# Design review: an antibody Fv against a ribonuclease R winged-helix domain

The binder covered a mostly helical face of a ribonuclease R winged-helix domain-containing protein from Paraburkholderia. That face combined a hydrophobic patch of leucines and a tryptophan, a helix ending in charged residues, and the polar start of the chain.

Target sequence, possibly one domain of the full protein: MKRDQDLLWGILAVLEASEKGDENDDSIAAALGKTHPDVSFEAIRHHLLLLDDRGLAVQHGAGNWRITDIGHNAVASNPAHVTHMHTRLNQ

Starting Fv: VH: QVQLVQSGAEVKKPGASVKVSCKASGYTLTDYVIQWVRQAPGQGLEWMGEILPQTDYAEYTENFKDRVTMTRDTSTSTVYMELSSLRSEDTAVYYCARNYRRDGVVLPFAVWGQGTLVTVSS VL: DIQMTQSPSSLSASVGDRVTITCGASENIGDFLNWYQQKPGKAPKLLIYGASNLVDGVPSRFSGSGSGTDFTLTISSLQPEDFATYYCQNNLLSYFTFGQGTKVEIK

The two are predicted to dock like this:
Amino acid sequence: MKRDQDLLWGILAVLEASEKGDENDDSIAAALGKTHPDVSFEAIRHHLLLLDDRGLAVQHGAGNWRITDIGHNAVASNPAHVTHMHTRLNQ
Amino acid sequence: QVQLVQSGAEVKKPGASVKVSCKASGYTLTDYVIQWVRQAPGQGLEWMGEILPQTDYAEYTENFKDRVTMTRDTSTSTVYMELSSLRSEDTAVYYCARNYRRDGVVLPFAVWGQGTLVTVSS
Amino acid sequence: DIQMTQSPSSLSASVGDRVTITCGASENIGDFLNWYQQKPGKAPKLLIYGASNLVDGVPSRFSGSGSGTDFTLTISSLQPEDFATYYCQNNLLSYFTFGQGTKVEIK
Repeated sequence: MKRDQDLLWGILAVLEASEKGDENDDSIAAALGKTHPDVSFEAIRHHLLLLDDRGLAVQHGAGNWRITDIGHNAVASNPAHVTHMHTRLNQ
Repeated sequence: QVQLVQSGAEVKKPGASVKVSCKASGYTLTDYVIQWVRQAPGQGLEWMGEILPQTDYAEYTENFKDRVTMTRDTSTSTVYMELSSLRSEDTAVYYCARNYRRDGVVLPFAVWGQGTLVTVSS
Repeated sequence: DIQMTQSPSSLSASVGDRVTITCGASENIGDFLNWYQQKPGKAPKLLIYGASNLVDGVPSRFSGSGSGTDFTLTISSLQPEDFATYYCQNNLLSYFTFGQGTKVEIK
């Protein structure tokens, strides 16, 4: 996928699949290591901040993140982008 | 009170570079991504890319990635867009813009600078 | 990347007319579609976000509809101040593309 669109979708998939409602950035990075093994923590943090600016995710306290209703709508409108991520995260 | 104030008009020759500034006031620069959009005379809006001042990370469209650099100076609450190897078709008004976030609602591209006319002529 | 195609490129209408502008996306963008109004010499102004949500302060004669790939901006009763160019924009994730614009002229 061009640029980091796969990474943005991957982060949304991790946040949407969260059983706790929140995920810390270390847990997000660990989950994405299964699908994006070459992506640095710095890149993941930057893309979380992009999602925040767009209203798709919000930070709750230091390093904890949650998908928003707008983020859920993005995933629901385009489920193919995140379907394989949900499968891998459930493994 | 929230404002993006851009630098003044520029006249350049082909092959030169131009650096347009966008100064933020009424908010903390690092809280928002800054978008850059240009508009050639009588033409539509073209998104060029964005910079997140907190990380100094910028992303550019394919059309601009080889000629554009976006930077920031947090001490002056200013971002910059520099376009090199100018051509006559780069004549345009260049805008900076950002989202507006309030009470869980995000209004995309809700705050715009006034625009900077860059004219490229021989 | 996602291409946005507006129709028509321009139109002329009388005060009081119903005006309809369409916007097509080259792939499914859900409801991540925004509408802007731009008057000569001014920066664009956001009218509608999320396909159908009217920004506070925008007159209720403006409305948006659609999802997926086909979207519509409607002005129910055109007013003299509505002379402008209108742009749709995709804002699904990181690459934001605008339609080419629709110029609305008052007869």

Residues are numbered sequentially along each chain, without an antibody numbering scheme. Structures and outcomes were computed rather than measured, with each change judged by how its predicted interface scored.

At the start, the heavy chain lay along target H46, L49, D53 and R54, while the light chain covered target L8, W9, L56 and the helix from I70 to S77. Each variant was built on the best design so far, the incumbent, and compared with it.

## Light-chain L93A

Light-chain L93A, in CDR-L3, ranked far lower than the starting design. The leucine had rested against target L8, W9 and L56 while its backbone hydrogen-bonded to target R54. With alanine, the complex could not be modelled with confidence. A methyl group was probably too short to fill this hydrophobic patch, and the leucine stayed.

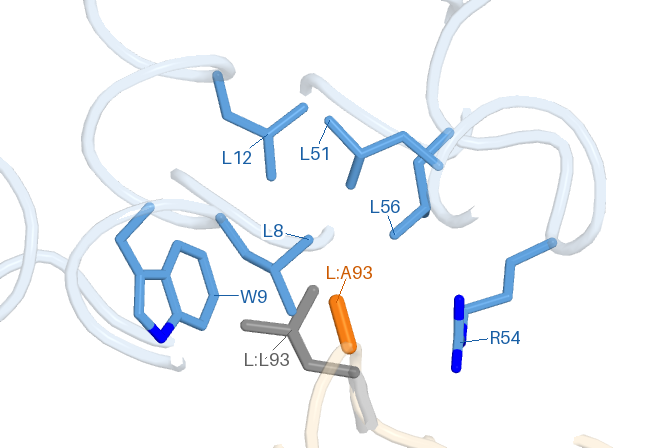
Light-chain L93A near target L8, W9, R54 and L56, with the old side chain gray, the new one orange and target residues blue. In every panel, a dashed line is a polar contact in that particular model; some don't hold up in repeat predictions, and the text doesn't count them.

## Heavy-chain V33N

Heavy-chain V33N, in CDR-H1, was predicted to boost binding. Like valine, asparagine lay against target D53 and made a backbone hydrogen bond to it. The differences were nearby: heavy-chain L52 reached target L50, and heavy-chain E59 gained a hydrogen bond to target H46. Against that, heavy-chain Y57 left target H46, and heavy-chain E50 came close to the like charge of target D53. These mixed shifts gave no clear reason for the gain. The variant became the incumbent.

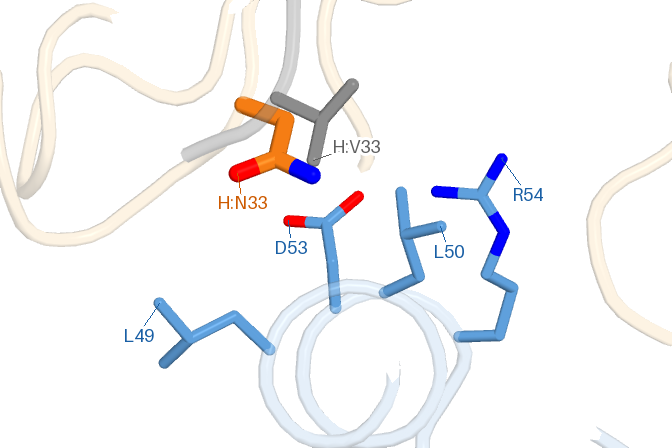
Heavy-chain V33N beside target L49, L50, D53 and R54.

## Heavy-chain R101Q

By the score, heavy-chain R101Q was far inferior. In the incumbent, this CDR-H3 arginine lay against target D53 and formed a salt bridge with it, whereas glutamine only grazed target D52. A new contact between heavy-chain Q54 and target L49 did not compensate. The two target aspartates likely favored a long, positively charged partner, and arginine was retained.

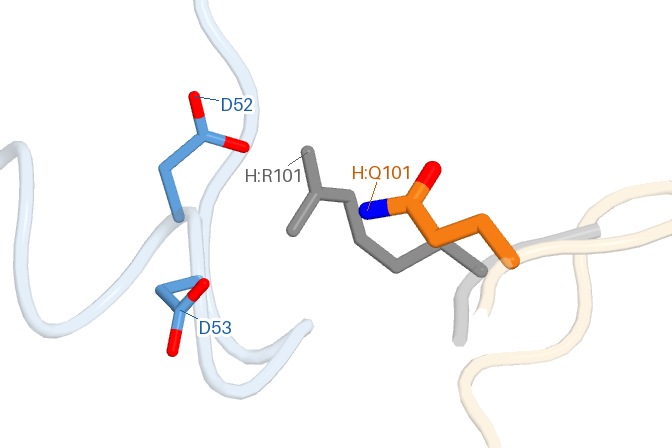
Heavy-chain R101Q beside target D52 and D53.

## Heavy-chain R101S and light-chain Y95A

Together, heavy-chain R101S and light-chain Y95A ranked far lower. They removed the salt bridge to target D53 and the CDR-L3 tyrosine's packing against target R3 and Q5, and no reliable arrangement of the complex emerged. Losing the arginine may have been enough, given the glutamine result, but the alanine's share could not be separated. Neither replacement was kept.

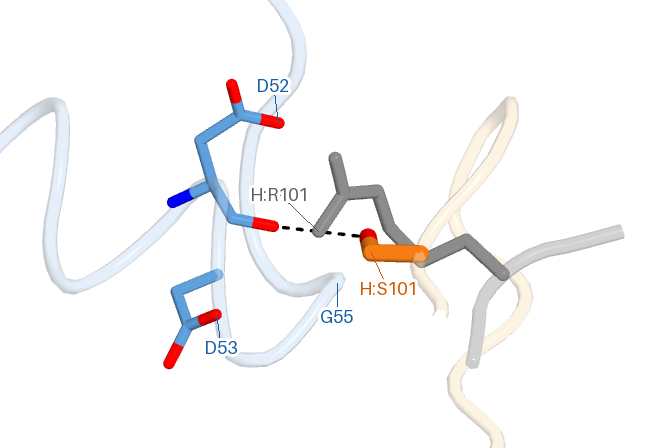
Heavy-chain R101S near target D52, D53 and G55.

## Light-chain N28Y and Y95F

Pairing light-chain N28Y with light-chain Y95F left the ranking about the same. In CDR-L1, a hydrogen bond to the backbone of target S77 gave way to tyrosine packing against that residue. In CDR-L3, phenylalanine kept the contact with target R3 but not Q5.

Heavy-chain R101 gained a salt bridge to target D52, while heavy-chain E50 lost its bridge to target R54 and heavy-chain E59 left target H46. Gains and losses may have cancelled, and the incumbent stood.

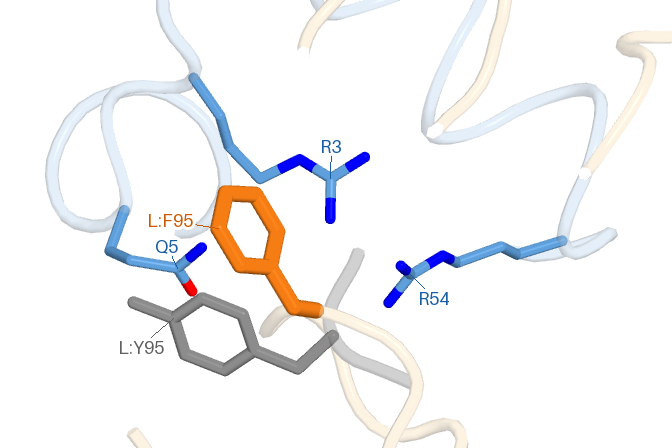
Light-chain Y95F with target R3, Q5 and R54.

## Light-chain S94W

Light-chain S94W was predicted to diminish binding sharply. The CDR-L3 serine had sat against target R3, with backbone hydrogen bonds to target R3 and R54. Tryptophan exchanged these for packing on target Q5, and the heavy-chain contacts around target H46 shifted. The large, rigid indole may have been too bulky for the loop to seat well. It was discarded.

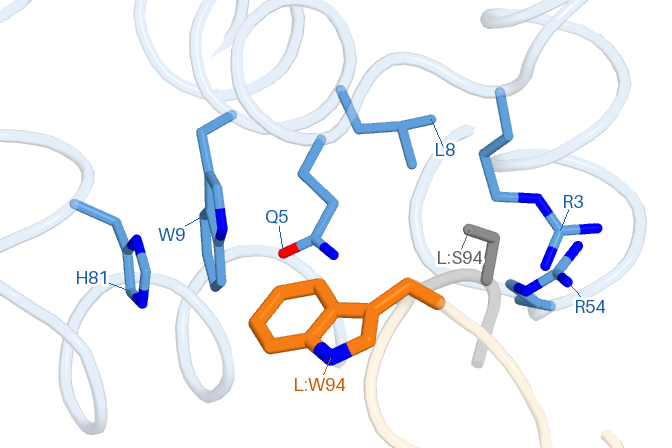
Light-chain S94W among target R3, Q5, L8, W9 and R54.

## Heavy-chain V106P and light-chain Y95L

The variant carrying heavy-chain V106P and light-chain Y95L fell far below the incumbent. The CDR-H3 valine had touched target R54 and I70, while proline touched target G55 and I70. Leucine at light-chain 95 only brushed target R3, giving up the tyrosine's packing there and on target Q5.

Heavy-chain R101 also moved its salt bridge from target D53 to D52, and heavy-chain contacts with target L49 and H46 were lost. Proline may have reshaped its loop, or leucine may have substituted poorly for a ring. Both were dropped.

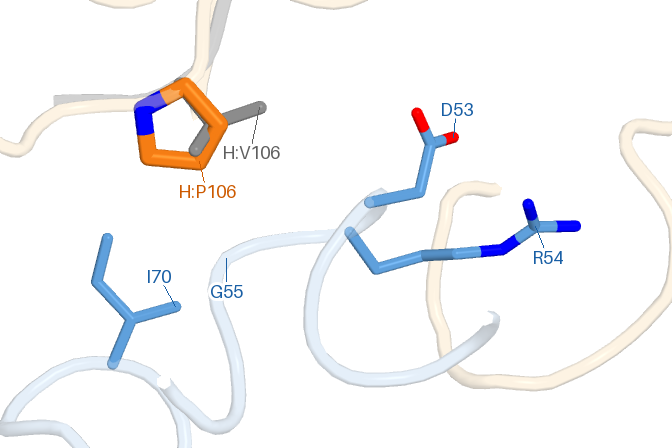
Heavy-chain V106P near target D53, R54, G55 and I70.

## Heavy-chain Q54H

Heavy-chain Q54H, in CDR-H2, ranked lower. Glutamine had made only glancing contact with target R45 and L49, and histidine formed a hydrogen bond to target R45. However, heavy-chain E59 lost both its hydrogen bond and its packing with target H46. A bond at the exposed rim may have been worth little against that shift, and glutamine remained.

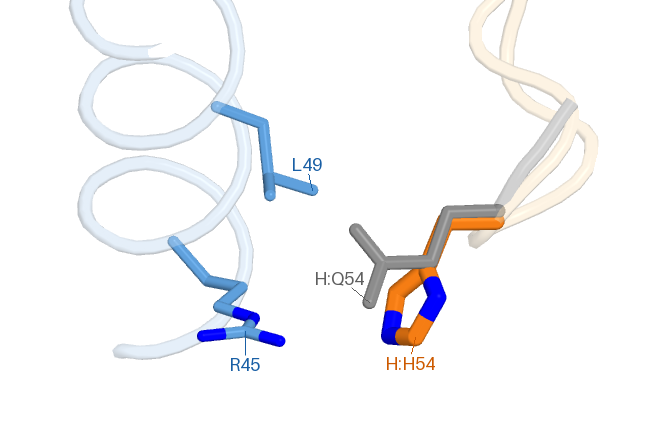
Heavy-chain Q54H beside target R45 and L49.

## Heavy-chain E59Y and R101N

Combining heavy-chain E59Y and heavy-chain R101N gave a far inferior design by the score. The CDR-H2 glutamate had touched target K2, R3 and H46, hydrogen-bonding to H46 and the R3 backbone. Tyrosine spread over target M1, K2, R3 and L50 without those bonds. Asparagine traded the salt bridge to target D53 for a hydrogen bond to the target D52 backbone.

Heavy-chain L52 also left target H46, and heavy-chain V106 left target R54. The result fitted a need for arginine at heavy-chain 101, though the tyrosine could have contributed. The incumbent was unchanged.

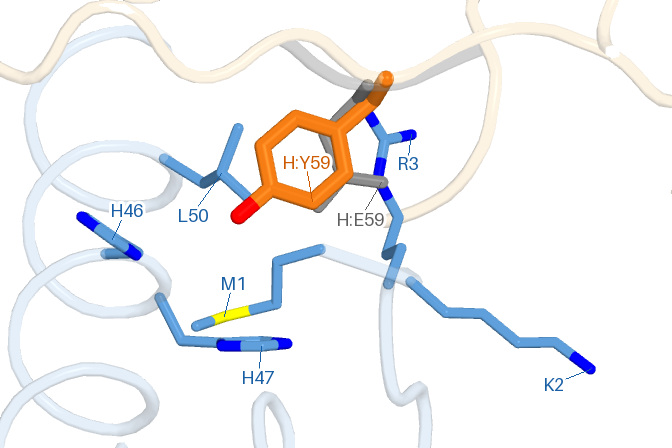
Heavy-chain E59Y among target M1, K2, R3, H46 and L50.

## Light-chain G30A

Light-chain G30A made no appreciable difference to the ranking. Glycine and alanine both just skimmed target S77 from CDR-L1, and light-chain F32 lost its contact with target N73. This edge position apparently had room for a methyl group but little use for one. Glycine stayed.

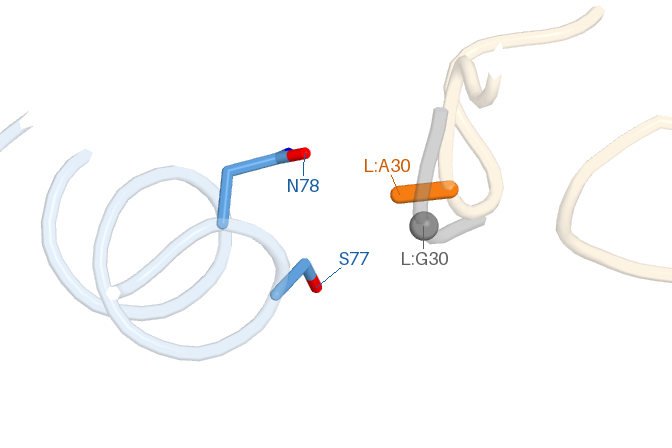
Light-chain G30A near target S77 and N78.

## Light-chain F32M

Predicted binding diminished greatly with light-chain F32M. The CDR-L1 phenylalanine had spanned target L56, I70, N73 and A74, and with methionine no dependable binding position was found. Although methionine is also hydrophobic, its narrow, flexible chain probably could not cover this surface as a flat ring did. Phenylalanine was retained.

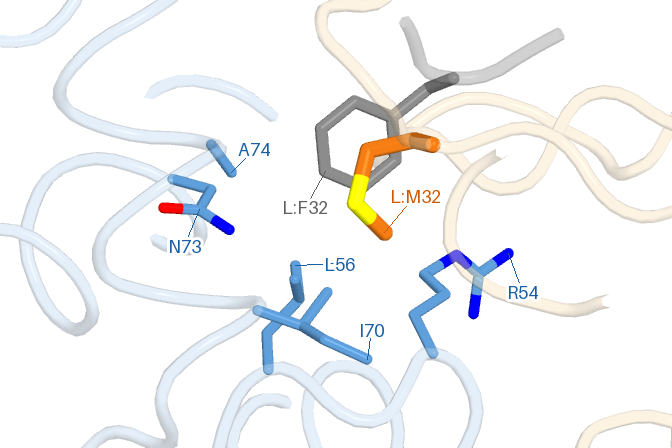
Light-chain F32M against target L56, I70, N73 and A74.

## Heavy-chain Y57I and light-chain S94I

Heavy-chain Y57I with light-chain S94I ranked higher than the incumbent. In CDR-H2, tyrosine had touched target M1 and E42 and hydrogen-bonded to E42, while isoleucine settled against target H46. In CDR-L3, the serine's contacts with target R3 and R54 gave way to isoleucine packing on target Q5 and L8. Heavy-chain R101 added a hydrogen bond to the target D52 backbone.

Isoleucine at light-chain 94 gave up the same backbone bonds as tryptophan had, but it was smaller and reached target L8. Closer nonpolar packing plausibly explained the gain, although neither replacement was tested alone. Both entered the new incumbent.

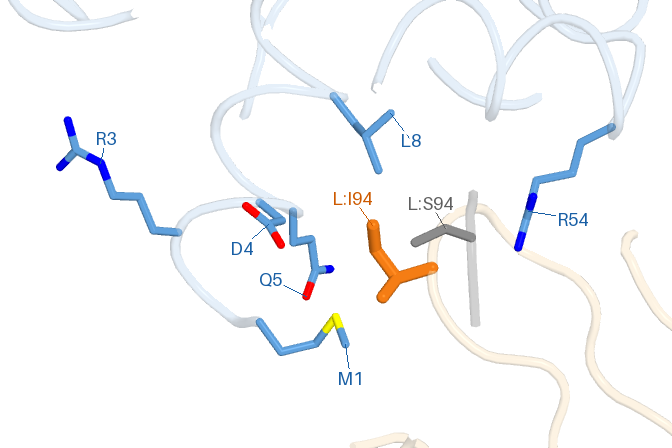
Light-chain S94I among target R3, Q5, L8 and R54.

## Heavy-chain L52Y and light-chain L92V

A large drop in rank followed heavy-chain L52Y and light-chain L92V. Tyrosine in CDR-H2 kept the leucine's contacts with target H46 and L50 but missed target L49. In CDR-L3, the shorter valine lost target W9 and A74 and scarcely reached target N78. Either loss of hydrophobic packing could have been responsible, and both leucines stayed.

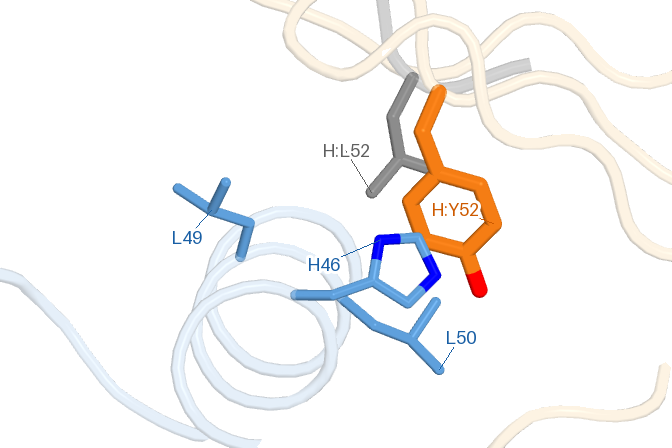
Heavy-chain L52Y beside target H46, L49 and L50.

## Light-chain L33V

Light-chain L33V was about level with the incumbent by the score. Neither residue at this CDR-L1 position made lasting contact with the target, and the only gain was light-chain Y95 touching target Q5. The smaller side chain seemed tolerated, but it was not adopted.

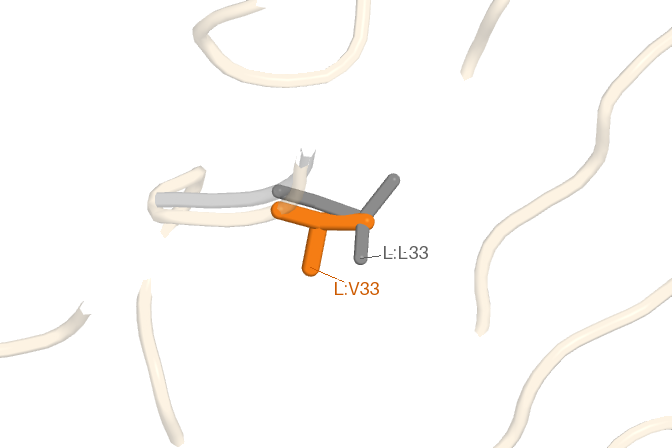
Light-chain L33V, with no target residue close enough to be drawn.

## Light-chain L92F and F96L

Light-chain L92F and F96L, both in CDR-L3, were together predicted to diminish binding. Phenylalanine at 92 kept target W9 but exchanged target A74 for N78. Leucine at 96 made only faint contact with target R54, against which the original ring had packed.

Light-chain F32 also lost target L56, light-chain D31 lost a hydrogen bond to target N73, and heavy-chain L52 lost target L49. Aromatic rings often pair well with arginine, so removing one may have hurt, as may the added bulk at 92. The pair was set aside.

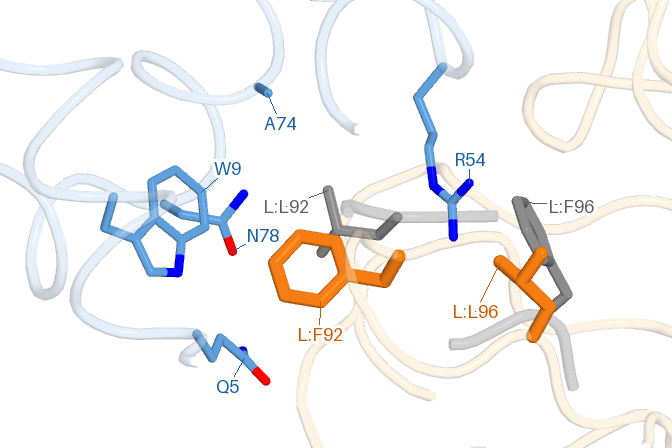
Light-chain L92F and F96L with target W9, R54, A74 and N78.

## Heavy-chain F109W

Heavy-chain F109W ranked far lower. The phenylalanine had no consistent target contact, yet with tryptophan the complex could not be placed confidently, so direct contacts did not explain the result. This position at the base of CDR-H3 usually packs between the two antibody chains, where a larger ring could have disturbed their pairing or the loop. Phenylalanine remained.

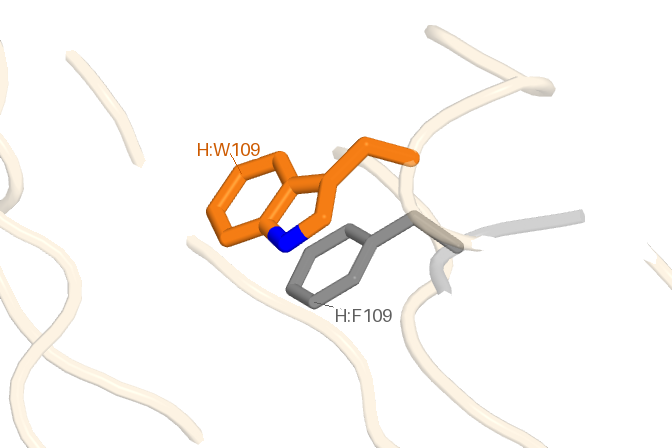
Heavy-chain F109W, with no target residue near enough to be shown.

## Heavy-chain N33V

Restoring the original valine, heavy-chain N33V, proved superior by the score. The packing and backbone hydrogen bond with target D53 were again unchanged. Heavy-chain T55 gained packing and a hydrogen bond with target H46, and heavy-chain E50 moved away from the like charge of target D53. Meanwhile, heavy-chain L52 left target L50 and heavy-chain E59 left target H46.

The opposite replacement had helped before the two isoleucines were present, so the preference here probably depended on the surrounding residues. This variant became the incumbent.

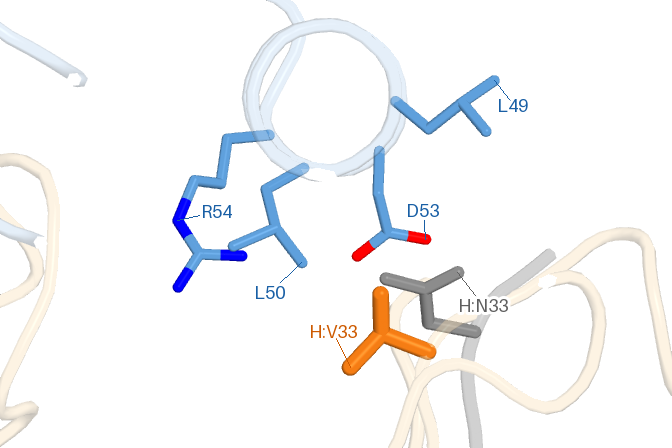
Heavy-chain N33V beside target L49, L50, D53 and R54.

## Light-chain I29L and Y95F

With light-chain I29L and Y95F, predicted binding was essentially unchanged. Isoleucine and leucine in CDR-L1 were equally marginal against target S77. The CDR-L3 tyrosine had touched target K2 and D4 and hydrogen-bonded to D4, while phenylalanine moved onto target M1 and Q5. The start of the target chain seemed to accept either ring. Neither replacement was carried forward.

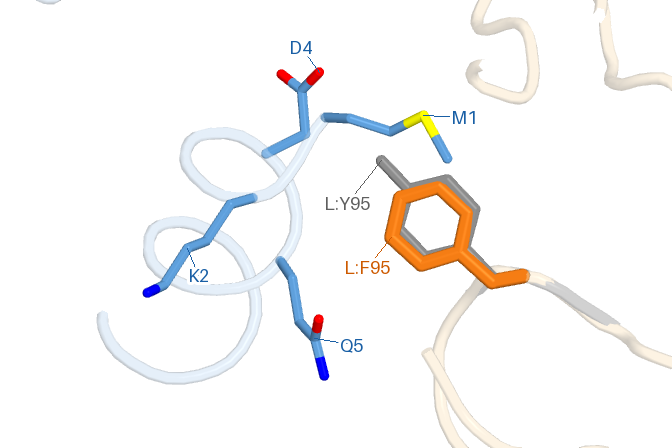
Light-chain Y95F among target M1, K2, D4 and Q5.

## The resulting design

The best design overall: VH: QVQLVQSGAEVKKPGASVKVSCKASGYTLTDYVIQWVRQAPGQGLEWMGEILPQTDIAEYTENFKDRVTMTRDTSTSTVYMELSSLRSEDTAVYYCARNYRRDGVVLPFAVWGQGTLVTVSS VL: DIQMTQSPSSLSASVGDRVTITCGASENIGDFLNWYQQKPGKAPKLLIYGASNLVDGVPSRFSGSGSGTDFTLTISSLQPEDFATYYCQNNLLIYFTFGQGTKVEIK

It differed from the start only by heavy-chain Y57I and light-chain S94I, since heavy-chain 33 had returned to valine. It ranked far higher than the starting design, and its interface was predicted with confidence.

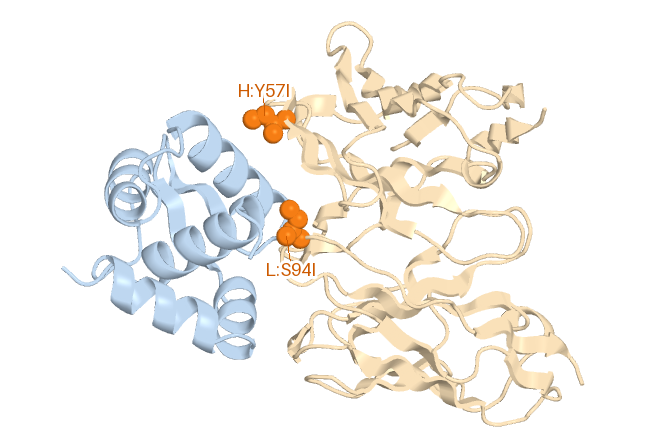
The whole final complex, with the target pale blue, the binder pale orange and the side chains that differ from the start as orange spheres.

## What the predictions favored on this target

The predictions favored well-fitted hydrophobic side chains on the light chain. Light-chain L93 on target L8 and W9, and the light-chain F32 ring across target L56, I70, N73 and A74, had the clearest support. Paired replacements also supported light-chain L92 on target W9 and A74, isoleucine at light-chain 94 against target Q5 and L8, and rings at light-chain 95 and 96.

On the heavy chain, they favored aliphatic L52 and I57 around target H46 and L49, again on evidence from pairs. Target D53 took hydrogen bonds from heavy-chain N99 and the V33 backbone, while target R54 met heavy-chain E50 in a salt bridge and lay against heavy-chain V106 and light-chain F96. Arginine was preferred at heavy-chain 101: every variant lacking it ranked far lower, although it was not among the final model's contacts.

Modest changes at light-chain 28, 29, 30 and 33 offered little. The predictions argued against trimming light-chain L93, removing the light-chain F32 ring, neutralizing heavy-chain R101, and placing tryptophan at light-chain 94 or heavy-chain 109.